# Shaping a minibinder against a TonB C-terminal domain

The starting design is a 69-residue minibinder modelled against a TonB C-terminal domain-containing protein from Sphaerotilaceae. Its N-terminal strand pairs with a target strand, while its long second helix lies across a target helix and the neighbouring sheet.

Target: MFERNKGAIYALYNRALREDPSLQGKVVLELKIAPAGDVVGVRIVSSELHASELEGKLLARVRQFDFGAKDVEQMVVSWPVDFLPS

Starting design: ELRLTLELPPEEFRRFRPEAFAPAARIRERGGSEEEYRRALIEAKPRVLLGQMDFMRRQLDEFWARQQQ

Computed backbone of the complex, before any changes:
């Protein structure tokens, strides 16, 4: 399950880099994960990317994450991500 | 609701970064073209991001495991 989402994230970032090789910066995402393990909300808390198309595609893919039932109340997770320079 | 702030640990970040960039570094060592190098970078950077996703999942799994105690 998670491996398919990694493949999708690889592809969207790889494609964006072919169009703009200078993409880099730190992004902080906020995920809301339901007790069933599905993502019920995602937003960008902060971003250095200045790349709204990549950011939008990233949000759409993260929205599709599913971690499976965890038997805990809803979680709000702050996830820092670093889009590295060369 | 529960709140969790994930980390981006420097040690694992360093490991993923050198390993992900090794193909690009080898191109430089053998005198490959700038185009070969740029293509290798386009492949390397997303691999670093995948490592960050793996680390995110590990942190979540550790948190969920603690909740079962």
């Amino acid at each position: 399950m998670f491996e398919r989402n990694k493949g999708a994230i690889y592809a969207l970032y790889n494609r964006a880099l072919r169009e703009d090789p200078s993409l880099q910066g730190k992004v902080v995402l906020e995920l809301k994960i339901a007790p069933a393990g599905d993502v019920v909300g995602v937003r960008i808390v902060s971003s250095e990317l200045h790349a709204s198309e990549l950011e939008g595609k990233l949000l759409a893919r993260v929205r599709q994450f599913d971690f499976g039932a965890k038997d805990v109340e809803q979680m709000v997770v702050s996830w820092p991500v670093d889009f590295l320079p060369s | 609701e529960l709140r969790l702030t994930l980390e981006l640990p420097p040690e694992e970040f360093r490991r993923f970064r050198p390993e992900a960039f090794a193909p690009a570094a080898r191109i430089r060592e053998r005198g490959g073209s700038e185009e070969e190098y740029r293509r290798a970078l386009i492949e390397a950077k997303p691999r670093v991001l995948l490592g960050q996703m793996d680390f995110m999942r590990r942190q979540l799994d550790e948190f969920w495991a603690r909740q079962q105690q």

All structures and outcomes here are computed predictions about the interface, not measurements. Each variant edits the best binder so far, called the incumbent, and is compared with it.

## Along the long helix

What do E1F, K45A and L50M do together? Binder Glu1 touches target Val76, Lys45 meets target Tyr13 and Leu17 and hydrogen-bonds to Ser86, and Leu50 touches target Lys6 and Tyr10.

Result: The ranking hardly moves, and the incumbent stays. Ala45 drops the hydrogen bond, but Phe1 gains one to target Glu73 and Met50 reaches target Ile9, perhaps compensating.

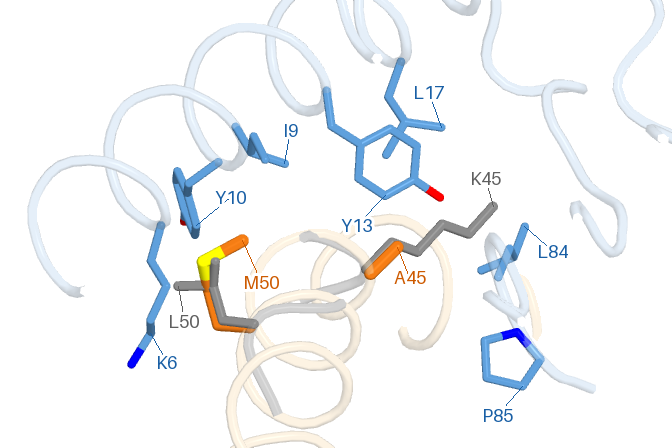
K45A and L50M near target Lys6, Tyr10 and Tyr13, with old side chains gray, new ones orange and target residues blue. Here and below, any dashes link polar atoms that lie close in one sampled model; only those that persist from model to model count as bonds in the text.

How do L6W, Q52Y and M53T fare? Binder Leu6 touches target Val77 and Trp79, Gln52 hydrogen-bonds to target Asp82's backbone, and Met53 contacts target Phe2, Ile9, Phe65 and Trp79.

Result: The variant ranks far lower, with no reliable binding position. Crowding or lost hydrophobic contact could be responsible.

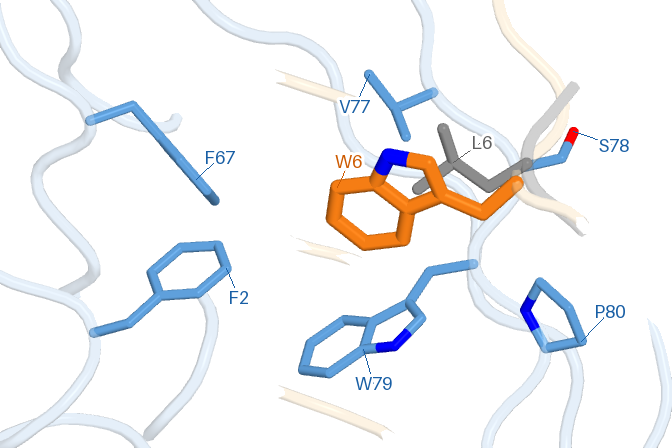
L6W beside target Val77, Ser78 and Trp79.

What about I42G, L49V and M56Y? Binder Ile42 rests against target Leu17 and Arg18, Leu49 against target Ile9, Tyr13 and Phe83, and Met56 against target Phe2, Phe65, Phe67 and Trp79.

Result: Predicted affinity decreases sharply. Gly42 only grazes the target, Val49 loses Ile9, and Tyr56 trades the phenylalanines for target Pro80. Together they probably thin the hydrophobic interface.

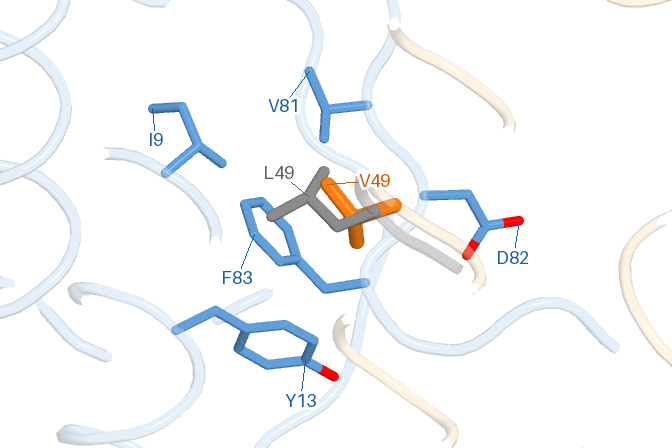
L49V near target Ile9, Tyr13 and Phe83.

What follows from M56L, L60V and W64R? Near Met56's aromatic cluster, binder Leu60 touches target Phe67 and Val77, and Trp64 touches target Phe67, Lys70, Val72 and Met75.

Result: The variant is predicted to bind better and becomes the incumbent. Leu56 adds target Val77, Val60 adds target Ile33, and Arg64 hydrogen-bonds to the target backbone at Pro35, Phe67 and Gly68. The fit may be closer, though no edit can be credited alone.

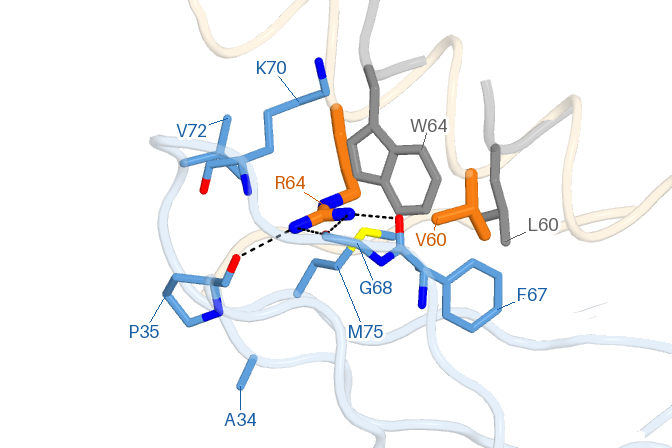
W64R and L60V around target Pro35, Phe67 and Gly68.

How does the interface respond to R17N, K45E and R47Q? Binder Arg17 grazes target Leu84 and Pro85, Lys45 bonds to target Ser86, and Arg47 touches target Tyr10.

Result: The predicted loss is large. Asn17 and Gln47 make no lasting contact, and Glu45 shifts toward target Phe83 and Leu84. Removing positive charge near the target's acidic Asp82 and C-terminus may contribute.

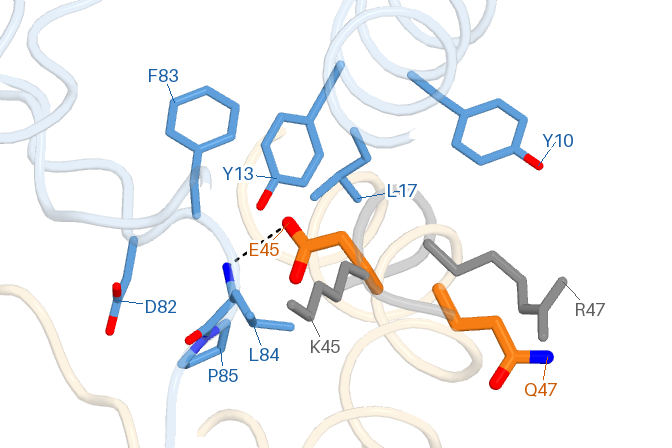
K45E and R47Q near target Tyr10, Tyr13 and Leu84.

## The strand and the helical contact face

What happens with T5D, F16W and R39D? Binder Thr5 touches target Ser78, while Phe16 and Arg39 have no persistent partner.

Result: Predicted affinity increases, and all three edits carry forward. Asp5 still touches Ser78 and the others remain out of steady contact, so the contacts do not explain the gain.

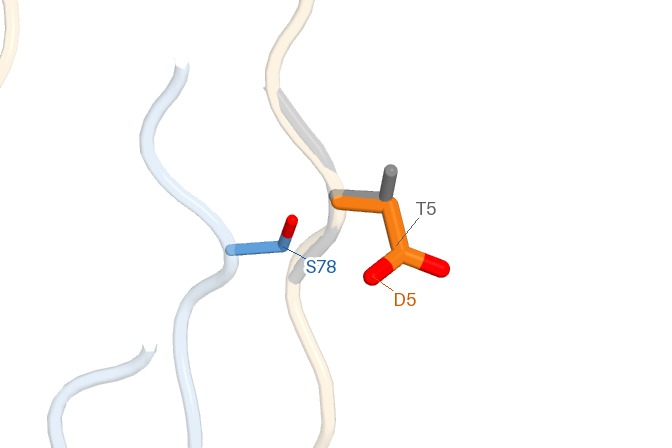
T5D beside target Ser78.

What does L56S do alone? Binder Leu56 sits among target Phe65, Phe67, Val77 and Trp79.

Result: The variant ranks far lower, and its placement becomes uncertain. Small, polar serine probably leaves this hydrophobic pocket unfilled.

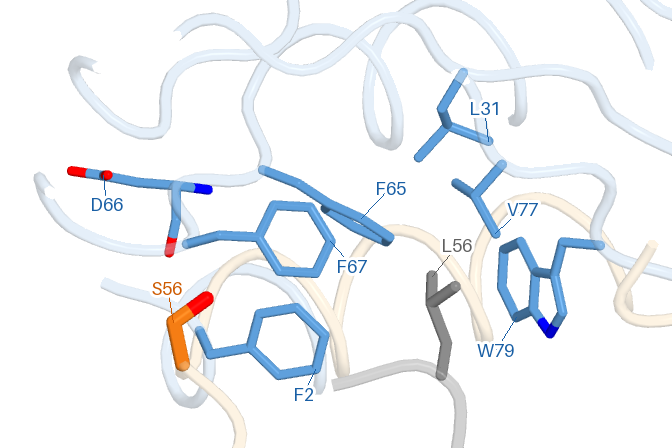
L56S among target Phe65, Phe67, Val77 and Trp79, with the variant laid onto the earlier design's pose.

And P46G? Binder Pro46 lies against target Tyr10, Tyr13, Asn14 and Leu17.

Result: This edit is predicted to stabilize the complex and joins the incumbent. Gly46 only brushes the tyrosines, and binder Ile42 and Glu43 lose hydrogen bonds to the target helix. Removing proline may relieve helical strain, but the contacts offer no clear explanation.

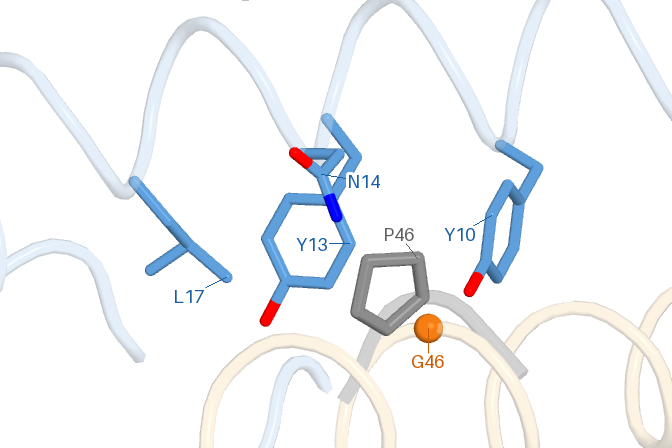
P46G facing target Tyr10, Tyr13, Asn14 and Leu17.

How do I42A, K45L and V60L compare? Binder Ile42 touches target Asn14, Leu17 and Arg18, Lys45 bonds to target Ser86, and Val60 touches target Ile33, Phe67 and Val77.

Result: Predicted affinity decreases steeply. Ala42 keeps only Leu17, Leu45 loses the Ser86 bond, and Leu60 adds target Met75. Since K45A's variant tolerates losing that bond, the other edits may matter more.

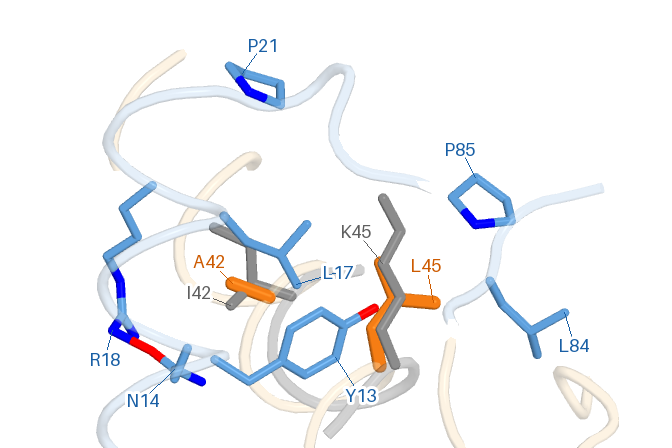
K45L and I42A near target Tyr13, Leu17 and Arg18.

## Position 49 and the N-terminal region

What is the effect of L49Y? Binder Leu49 now touches target Tyr13 and Phe83.

Result: The variant is predicted to bind much worse, although Tyr49 also reaches target Ile9 and Val81. The pocket probably accommodates neither the ring nor its hydroxyl well.

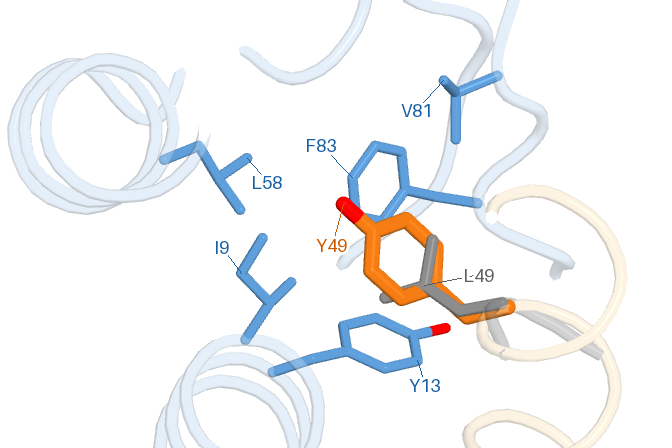
L49Y among target Ile9, Tyr13, Val81 and Phe83.

What about L49F, placing phenylalanine against the same target Tyr13 and Phe83?

Result: There is a predicted loss, smaller than with tyrosine. Phe49 adds target Ile9, Leu58 and Val81. The comparison suggests that bulk is costly here and a buried hydroxyl costs more.

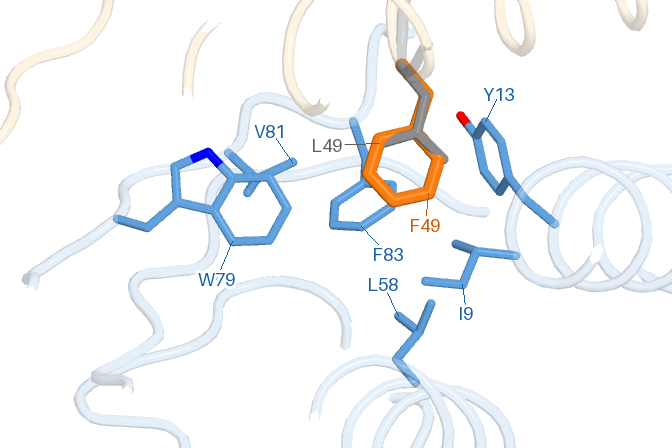
L49F among target Tyr13, Leu58 and Phe83.

How does L4P fare? Binder Leu4 touches target Met75 and Val77 and pairs its backbone with Val76 and Ser78.

Result: The edit is predicted to destabilize the complex. Pro4 touches Val76 and Ser78 without those hydrogen bonds, and binder Asp5 pairs with Val76 instead. Proline lacks a backbone NH, which likely forces the shift.

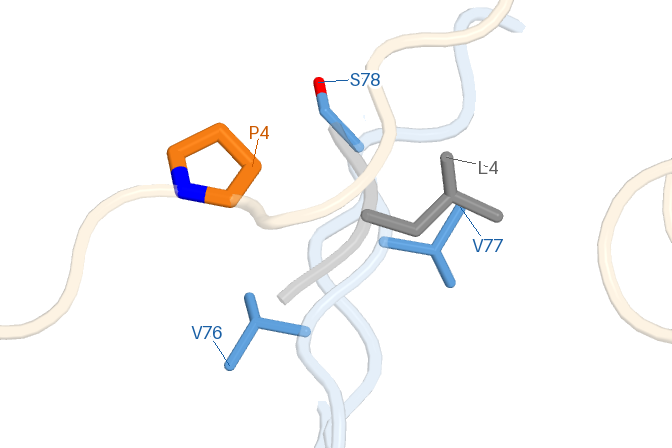
L4P along target Val76, Val77 and Ser78, with the old binder laid onto the new pose.

What does F13W change? Binder Phe13, in the first helix, touches target Asp82.

Result: The variant ranks lower. Trp13 adds target Leu84, while binder Leu8 loses target Lys26, so the larger ring may disturb the neighbouring loop.

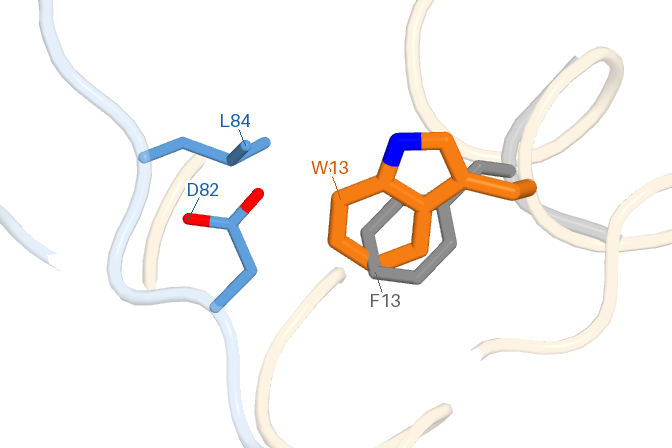
F13W beside target Asp82 and Leu84.

## The long helix's C-terminal half

What comes of E7D, L56M and V60L? Binder Glu7 grazes target Pro80, Leu56 touches target Phe67, Val77 and Trp79, and Val60 touches target Ile33, Phe67 and Val77.

Result: Predicted affinity decreases. Asp7 still grazes Pro80, but Met56 and Leu60 both lose Val77, suggesting that the leucine and valine pair fits better.

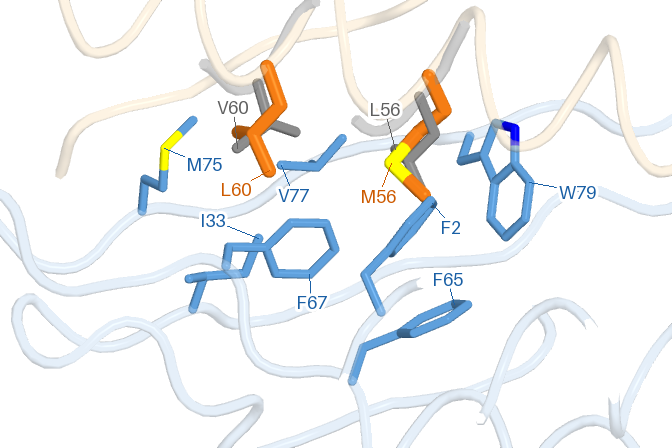
L56M and V60L around target Phe67, Val77 and Trp79.

How do D39E, R57K and Q68N fare? Binder Asp39 now forms a salt bridge with target Arg18, Arg57 touches target Phe2 and Phe67, and Gln68 touches target Lys70 and Val72.

Result: The ranking is essentially unchanged, and the incumbent stays. Glu39 and Lys57 keep their partners, plausibly because the chemistry is conserved, while Asn68 bonds to target Asp71's backbone.

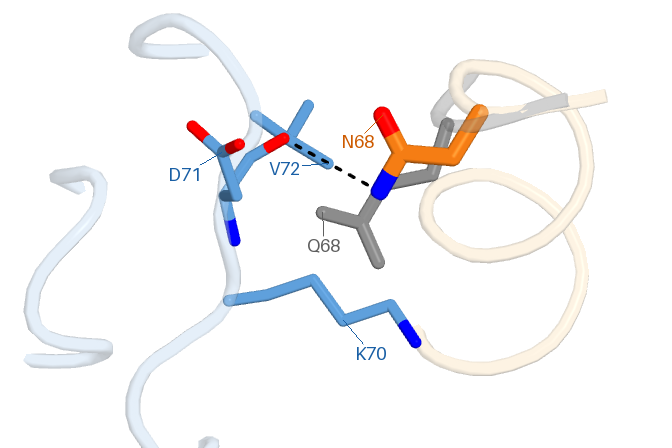
Q68N beside target Lys70, Asp71 and Val72.

What about the charge reversal R64D? Binder Arg64 bonds to the target backbone at Pro35, Phe67 and Gly68 and touches Lys70, Val72 and Met75.

Result: Predicted affinity holds about level, so Arg64 remains. Asp64 bonds instead to the backbone of target Asp71 and Val72, despite Asp71's like charge. This loop apparently accepts alternative arrangements.

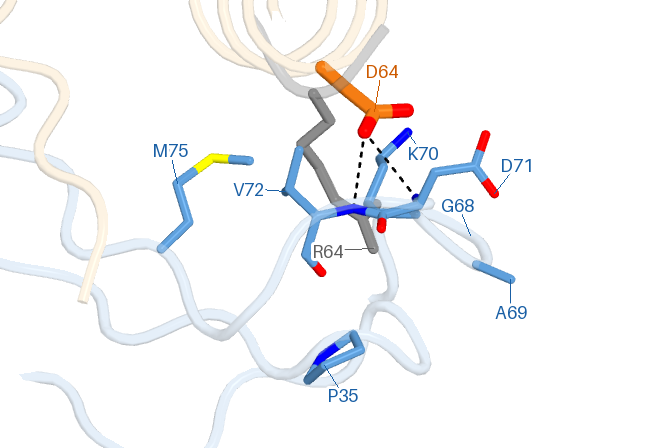
R64D near target Gly68, Lys70, Asp71 and Val72.

What do E7L, L49F and R64K do together? Binder Glu7 grazes target Pro80, Leu49 touches target Tyr13 and Phe83, and Arg64 bonds to the target loops.

Result: The variant is predicted to bind worse. Leu7 still skims Pro80, Phe49 again reaches target Leu58, and Lys64 keeps only the Gly68 hydrogen bond. L49F ranks lower alone and could account for this.

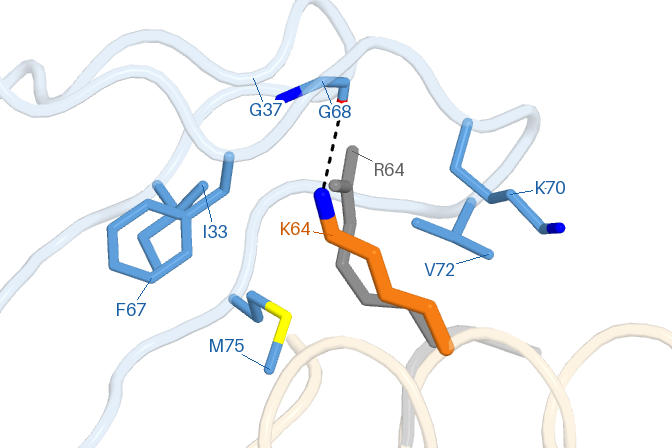
R64K near target Phe67, Gly68 and Lys70.

## The assembled interface

The best design carries T5D, F16W, R39D, P46G, M56L, L60V and W64R. It ranks far higher than the start, with a confidently predicted interface.

Final design: ELRLDLELPPEEFRRWRPEAFAPAARIRERGGSEEEYRDALIEAKGRVLLGQMDFLRRQVDEFRARQQQ

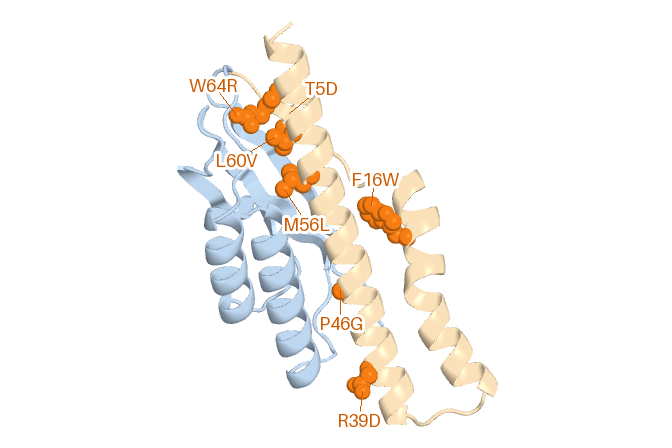
The final complex, with the target pale blue, the binder pale orange and side chains that differ from the start as orange spheres.

The predictions favor a binder strand paired with target Val76 and Ser78, with no proline at position 4. On the long helix, they favor moderately sized hydrophobic side chains: Leu49 against target Tyr13 and Phe83, and Leu56 with Val60 against target Phe67 and Val77. Glycine is preferred to proline at 46. Binder Ile42 and Met53 look worth keeping, although they change only alongside other edits, while position 64 tolerates either arginine or aspartate.

Aromatics at 49, serine at 56 and tryptophan at 13 are predicted liabilities. For this target, a well-sized side chain appears to matter more than one that touches more neighbours.